# Replacements in a helical minibinder against a Marispirochaeta coiled-coil protein

The starting design is a 94-residue helical minibinder, and its target is a coiled coil domain-containing protein from Marispirochaeta, possibly just one domain of it.

Starting design: GLSAEELIAIYHANFDAFFELLDEIEAEADEKKKEVDYEALDAAYDVFKAVIDEAEKNGATYEELLAKAKEAAEEMAKEYGDIFMKFFEKFKNQ

Target: MKEEDKEKLKSNINSTIDKVDAKLEELKARRKELSGEIRRQIDTRIAELEKKRKELVAQSSEFGKSAGEAARDLSEGLKSALKDLEAGVSAAWKEFRKH

This is the structural model for those sequences.
């Protein structure tokens, strides 16, 4: 894996984590408007997404220490984790707005 | 095809476009006392994500991906209105 590509990937990972953090914090603040089972369902979703975010941060740290073919292999796992996390955050917002 | 780094950026562009357009539409609706078409916004995110998923699966180039996304936006705009074209422009310009 080229160093230039690795640096671009690291930058994109950090941007995604920052955006996800901001959107999860906003959701936490706004879900207080909900009550009962709906709020509990949203809280469960948030907890799942925070766990995925923590796993992504750990994977990103491992990626940052890696080089060569190992870095390329880790980048495929990071792609999968990032797209899953972003899709999950968007889905949580969709669910919040249904109620 | 697209590398993992490129796909990460493209999926992120869809994520950003969703929230940028959401903020824009909600502000406009508040100012003009209009209802927000959340269904159309949500559909746009899903449609563009599916285009990216297909491009990843098929090993498409970025240019092929953009062409498919534009086609999807134009087709869906016939039913859902301009929100799909607005979403496409935000997605492309990330």
């Amino acid at each position: 894996m080229k160093e230039e590509d690795k640096e671009k990937l690291k930058s994109n990972i950090n941007s995604t984590i920052d955006k996800v953090d901001a959107k999860l914090e906003e959701l936490k603040a706004r879900r207080k408007e909900l009550s009962g089972e709906i709020r509990r369902q949203i809280d469960t979703r948030i907890a799942e997404l925070e766990k995925k975010r923590k796993e992504l941060v750990a994977q990103s740290s491992e990626f940052g220490k890696s080089a060569g073919e190992a870095a390329r292999d880790l980048s495929e796992g990071l792609k999968s984790a990032l797209k899953d996390l972003e899709a999950g955050v968007s889905a949580a917002w969709k669910e919040f707005r249904k109620h | 095809g697209l590398s993992a780094e490129e796909l990460i950026a493209i999926y992120h562009a869809n994520f950003d476009a969703f929230f940028e357009l959401l903020d824009e539409i909600e502000a406009e609706a508040d100012e003009k006392k209009k209802e927000v078409d959340y269904e159309a916004l949500d559909a746009a995110y899903d449609v563009f994500k599916a285009v990216i998923d297909e491009a990843e699966k098929n090993g498409a180039t970025y240019e092929e991906l953009l062409a498919k996304a534009k086609e999807a936006a134009e087709e869906m705009a016939k039913e859902y209105g301009d929100i799909f074209m607005k979403f496409f422009e935000k997605f492309k310009n990330q």

Binder helix 1 lies along two helical stretches of the target. Its I8 meets target L9, K79 and L82, its F15 reaches target V20 and V89, and its F19 rests against target W93. Binder helix 2 runs alongside, offering acidic side chains to target K79, K83, K94 and R97.

All structures and effects here come from computation, not from experiment. Each mutant is compared with the parent, the best design up to that point.

## 1. E56F

This replacement makes predicted binding much weaker. In the parent, E56 on helix 2 forms salt bridges with target K79 and K83, while the mutant has no reliable placement on the target. A neutral ring cannot pair with lysine charges, which probably explains the loss.

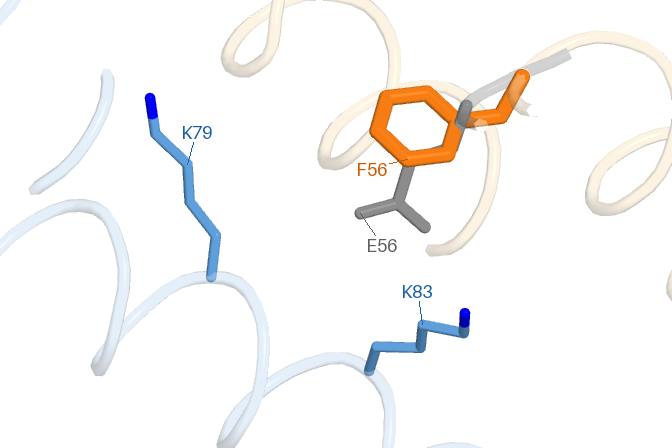
E56F near target K79 and K83, with the old side chain gray, the new one orange and target residues blue. Dashes in these pictures mark polar contacts in a single prediction; the discussion ignores those that don't recur across predictions.

## 2. F18M

With F18M, the binder is far less likely to bind, by the model. F18 on helix 1 lies against target S90, and with methionine there the model cannot settle on a complex. Both side chains are hydrophobic, so the ring's bulk and rigidity may be what matters.

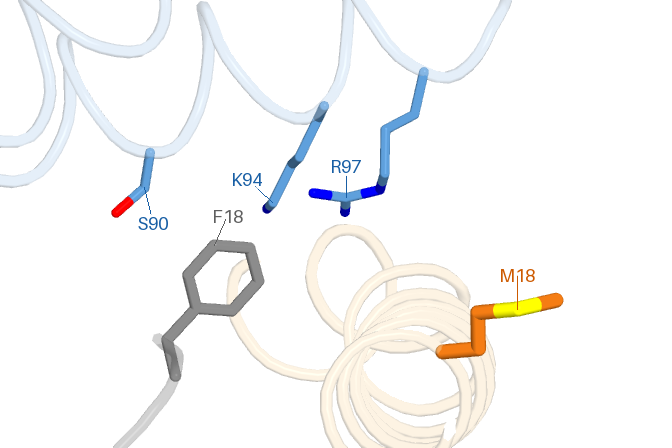
F18M laid onto the parent's pose, with target S90, K94 and R97.

## 3. D42P and E56L

Predicted binding is far weaker for this pair, and no dependable pose emerges. Both replacements remove helix 2 salt bridges, from D42 to target R97 and from E56 to target K79 and K83. Proline may also distort the helix, so either change could be responsible.

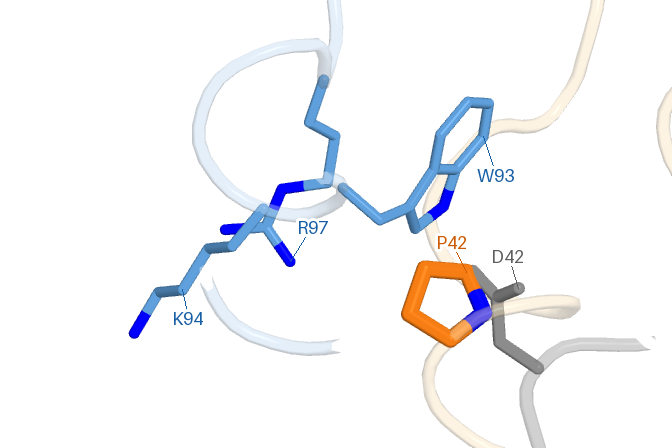
D42P beside target W93, K94 and R97.

## 4. Y38W and D42N

The model rates this mutant less likely to bind. In the parent, Y38 and D42 on helix 2 engage target R97, with D42 also touching target K94. The mutant docks differently: W38 hydrogen-bonds to target D5, and N42 to target N12. Losing the acid may loosen the original arrangement, though the larger ring could contribute.

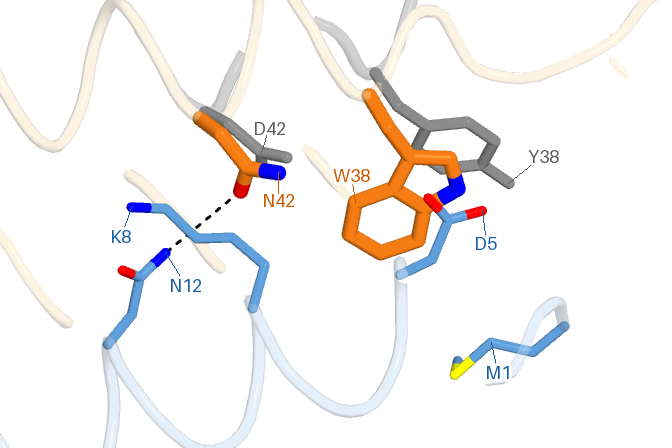
Y38W and D42N, with the old binder laid onto the new pose near target M1, D5, K8 and N12.

## 5. Y11R and F15N

Together these leave predicted binding much weaker, with no trustworthy pose. On helix 1, Y11 lies against target K83, and F15 fits among target K19, V20, E86 and V89. Arginine brings positive charge toward a lysine, and asparagine gives up a broad nonpolar surface; both are plausible costs.

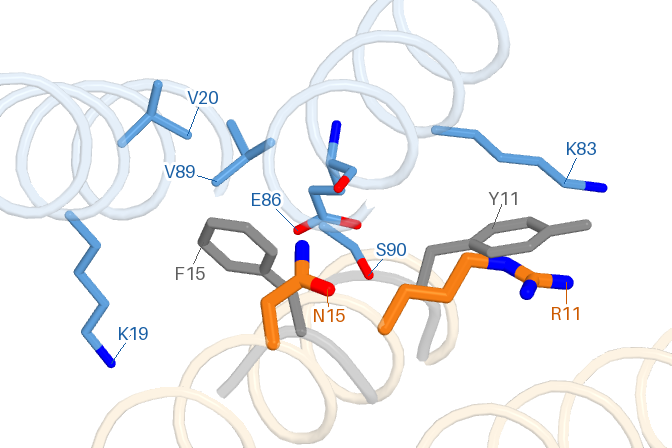
Y11R and F15N among target K19, V20, K83, E86, V89 and S90.

## 6. Y11E and F19Q

This mutant is much less likely to bind, by the model, which finds no convincing placement. Besides removing the Y11 ring from target K83, it takes F19 on helix 1 away from target K23, V89 and W93. Polar glutamine probably suits that largely nonpolar patch poorly.

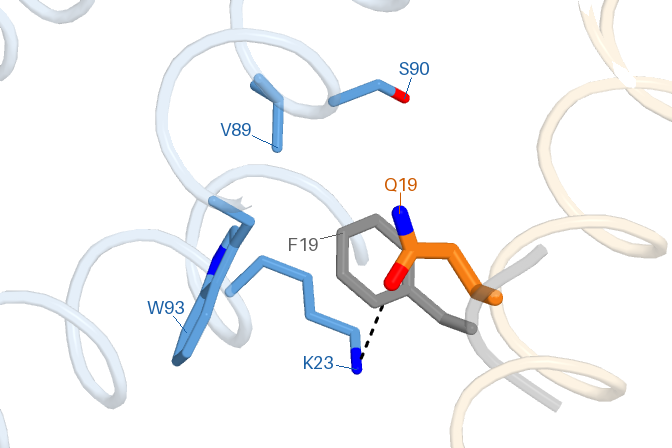
F19Q with target K23, V89, S90 and W93.

## 7. Y11P and F19P

Two prolines give far weaker predicted binding and an unresolved pose. The ring contacts of Y11 with target K83 and of F19 with target V89 and W93 are forfeited. Proline also lacks a backbone NH, so helix 1 itself may be disrupted.

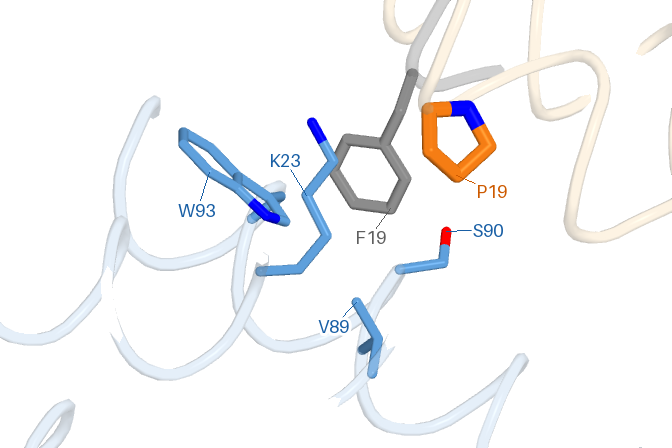
F19P with target K23, V89, S90 and W93.

## 8. K49S and A69M

Predicted binding is much stronger, and this mutant becomes the parent. K49 on helix 2 touches target A87, whereas S49 makes no lasting contact. Position 69 on helix 3 has none before or after, and binder H12 loses some packing with target T16.

These contacts do not explain the gain. Removing a positive charge near a lysine-rich surface may help, or methionine may firm up the binder's fold, but neither replacement is tested alone.

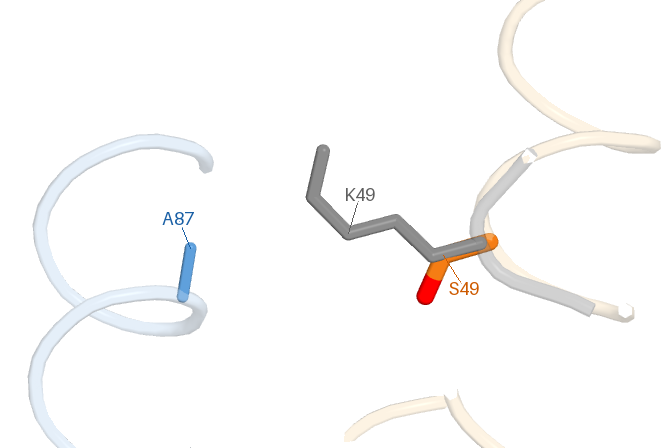
K49S beside target A87.

## 9. E5A and Y11A

By the model, the double alanine mutant is far less likely to bind. E5 on helix 1 contacts target D5, K8 and L9, while A5 keeps only L9. A11 merely grazes target L82, K83 and E86. Lost packing apparently outweighs any relief of the repulsion between binder E5 and target D5.

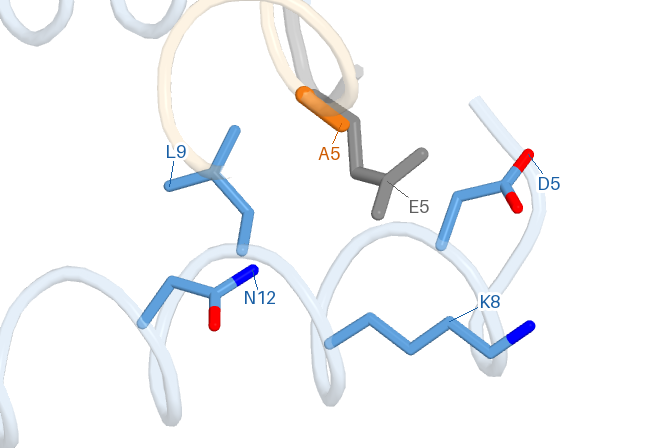
E5A near target D5, K8, L9 and N12.

## 10. I8H and D16E

These helix 1 replacements make predicted binding much weaker. I8 nestles among target L9, I13, L78 and K79, but H8 reaches only target K79 and L82. E16 retains the salt bridge to target K19 and adds a hydrogen bond to target S15. Elsewhere, polar contacts form while binder A4, E5 and L7 lose packing. A polar ring in a hydrophobic patch is the likelier culprit, though it is not isolated.

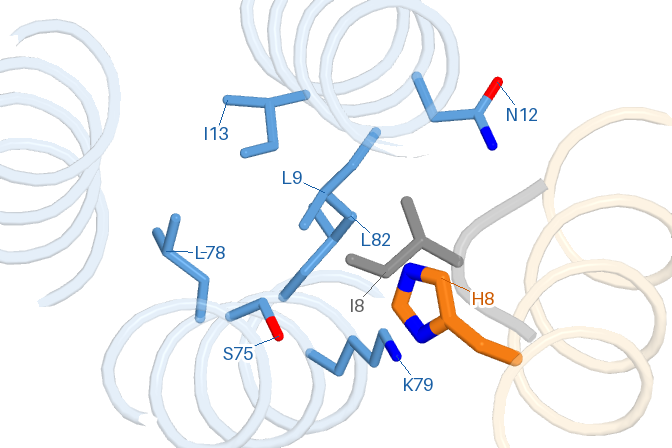
I8H among target L9, N12, I13, S75, L78, K79 and L82.

## 11. A4S and F15L

Here the binder is much less likely to bind, by the model. Near the start of helix 1, S4 trades contact with target S75 for a hydrogen bond to target E76. L15 keeps target E86 and V89 but loses target K19 and V20. Leucine may be too small to span both target stretches, although the serine could share the cost.

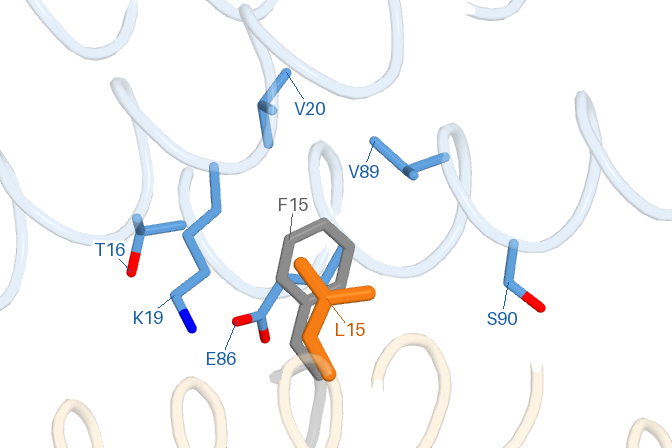
F15L with target T16, K19, V20, E86, V89 and S90.

## 12. Y11E

On its own, Y11E gives weaker predicted binding. Glutamate still lies against target K83, but it makes no salt bridge and sits close to target E86. Repulsion between the acids and loss of the ring's surface are both reasonable explanations.

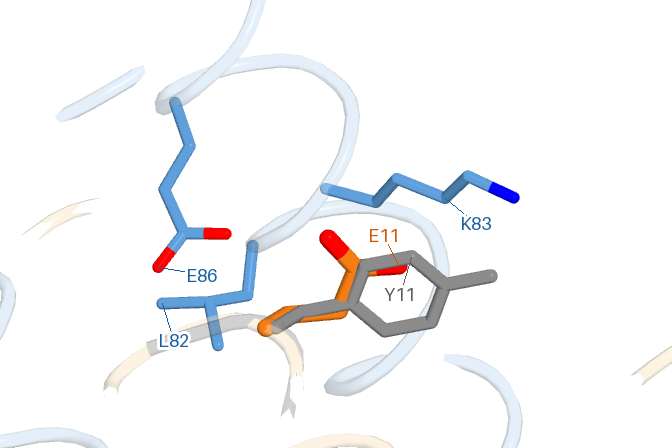
Y11E near target L82, K83 and E86.

## 13. L22Q

The L22Q mutant is more likely to bind, by the model, and is carried forward as the parent. L22 on helix 1 only brushes target R97, whereas glutamine hydrogen-bonds to it. Binder Y11 also gains a hydrogen bond to target K83. An amide seems a better partner for arginine's charged tip than leucine is.

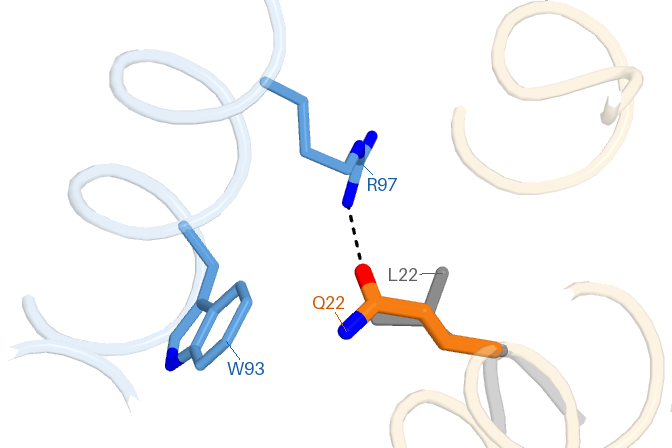
L22Q beside target W93 and R97.

## 14. E5K and Q22M

Predicted binding is about unchanged, so the parent stays. K5 turns the repulsion with target D5 into a salt bridge, and binder E20 gains one with target K19. M22 gives up the hydrogen bond to target R97 and leans on target W93. The effects may cancel, or each may be small.

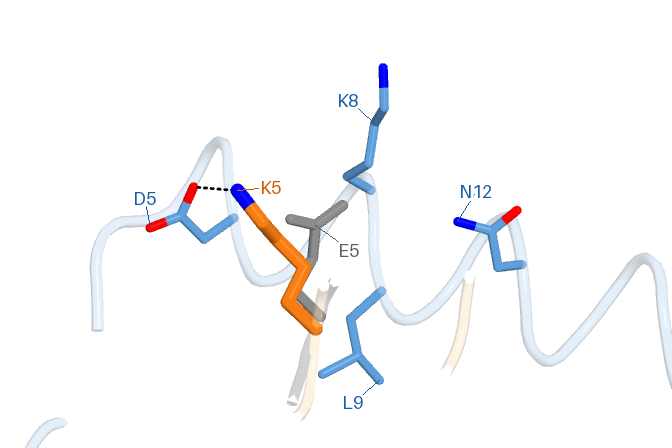
E5K near target D5, K8, L9 and N12.

## 15. Y11L

This mutant is about as likely to bind as the parent, by the model, and is not kept. Leucine loses tyrosine's hydrogen bond to target K83 but lies against both that lysine and target L82. A sizeable uncharged side chain appears sufficient here.

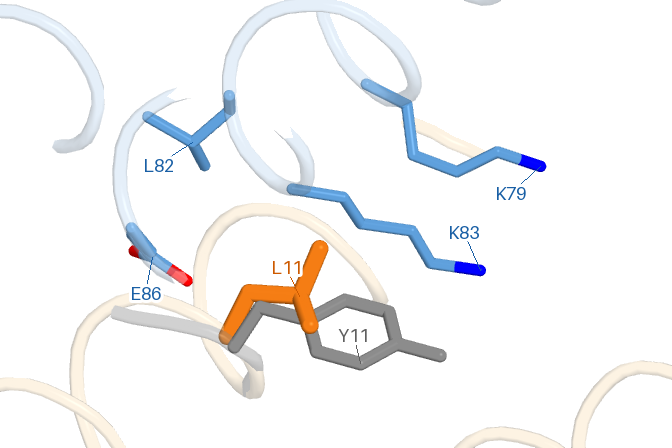
Y11L with target K79, L82, K83 and E86.

## 16. F18A and Q22L

Much weaker predicted binding follows this pair. A18 no longer reaches target S90, and L22 loses the hydrogen bond to target R97. Reversing L22Q should account for part of the drop. The rest probably reflects the missing ring, in line with F18M.

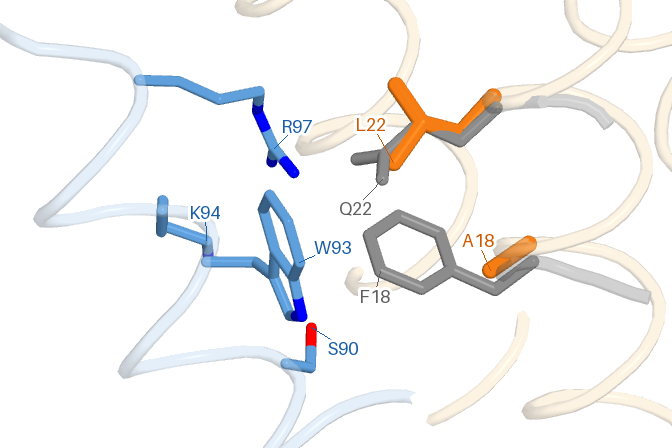
F18A and Q22L near target S90, W93, K94 and R97.

## 17. E20D

Predicted binding hardly changes, and the parent is retained. E20 on helix 1 scarcely meets target K19, while aspartate forms a salt bridge with it. Binder D16 already pairs with that lysine, so another acid may add little.

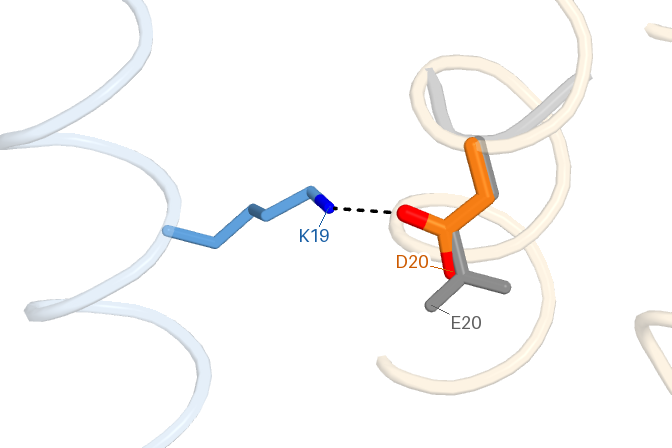
E20D beside target K19.

## 18. I8L

Despite the similar chemistry, I8L leaves the binder far less likely to bind, by the model. Leucine keeps target L9 and K79 and picks up L82, but loses I13 and L78. A new hydrogen bond from binder H12 to target E86 does not compensate. Since histidine loses I13 and L78 too, isoleucine's branching close to the backbone seems to fit this patch best.

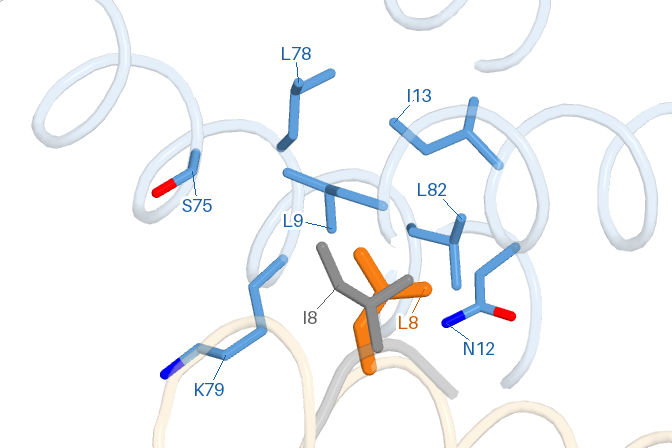
I8L among target L9, N12, I13, S75, L78, K79 and L82.

## The best design

The best design is mutant 13, carrying L22Q, K49S and A69M. Its predicted binding is much stronger than that of the starting design, and its interface is modelled with confidence.

Final design: GLSAEELIAIYHANFDAFFELQDEIEAEADEKKKEVDYEALDAAYDVFSAVIDEAEKNGATYEELLAKMKEAAEEMAKEYGDIFMKFFEKFKNQ

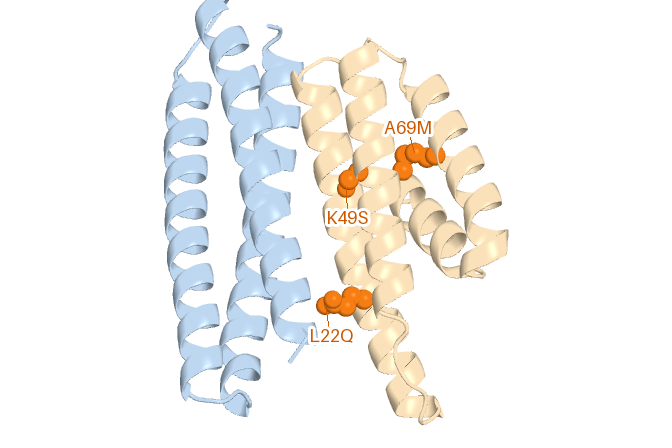
The whole final complex, with the target pale blue, the binder pale orange and side chains that differ from the start as orange spheres.

## What this target wants

The predictions favor a closely fitted hydrophobic strip on binder helix 1: isoleucine at 8 against target L9, I13 and L78, and phenylalanine at 18 against target S90. They also favor keeping binder F15 by target V20 and V89 and binder F19 by target W93, though these are changed only in pairs. Binder position 11 accepts tyrosine or leucine.

Around that strip, the model prefers partners for the target's basic residues: binder E56 for K79 and K83, binder Q22 for R97, and probably binder D42 for R97 as well. Binder S49 and M69 are favored as a pair, for reasons the contacts leave open.

The predictions argue against shrinking the rings at 15, 18 and 19, reshaping I8, placing an acid at 11, removing the helix 2 acids at 42 and 56, or putting proline in the interface helices. Extra salt bridges to target D5 or K19 bring no clear predicted gain in the mutants tried.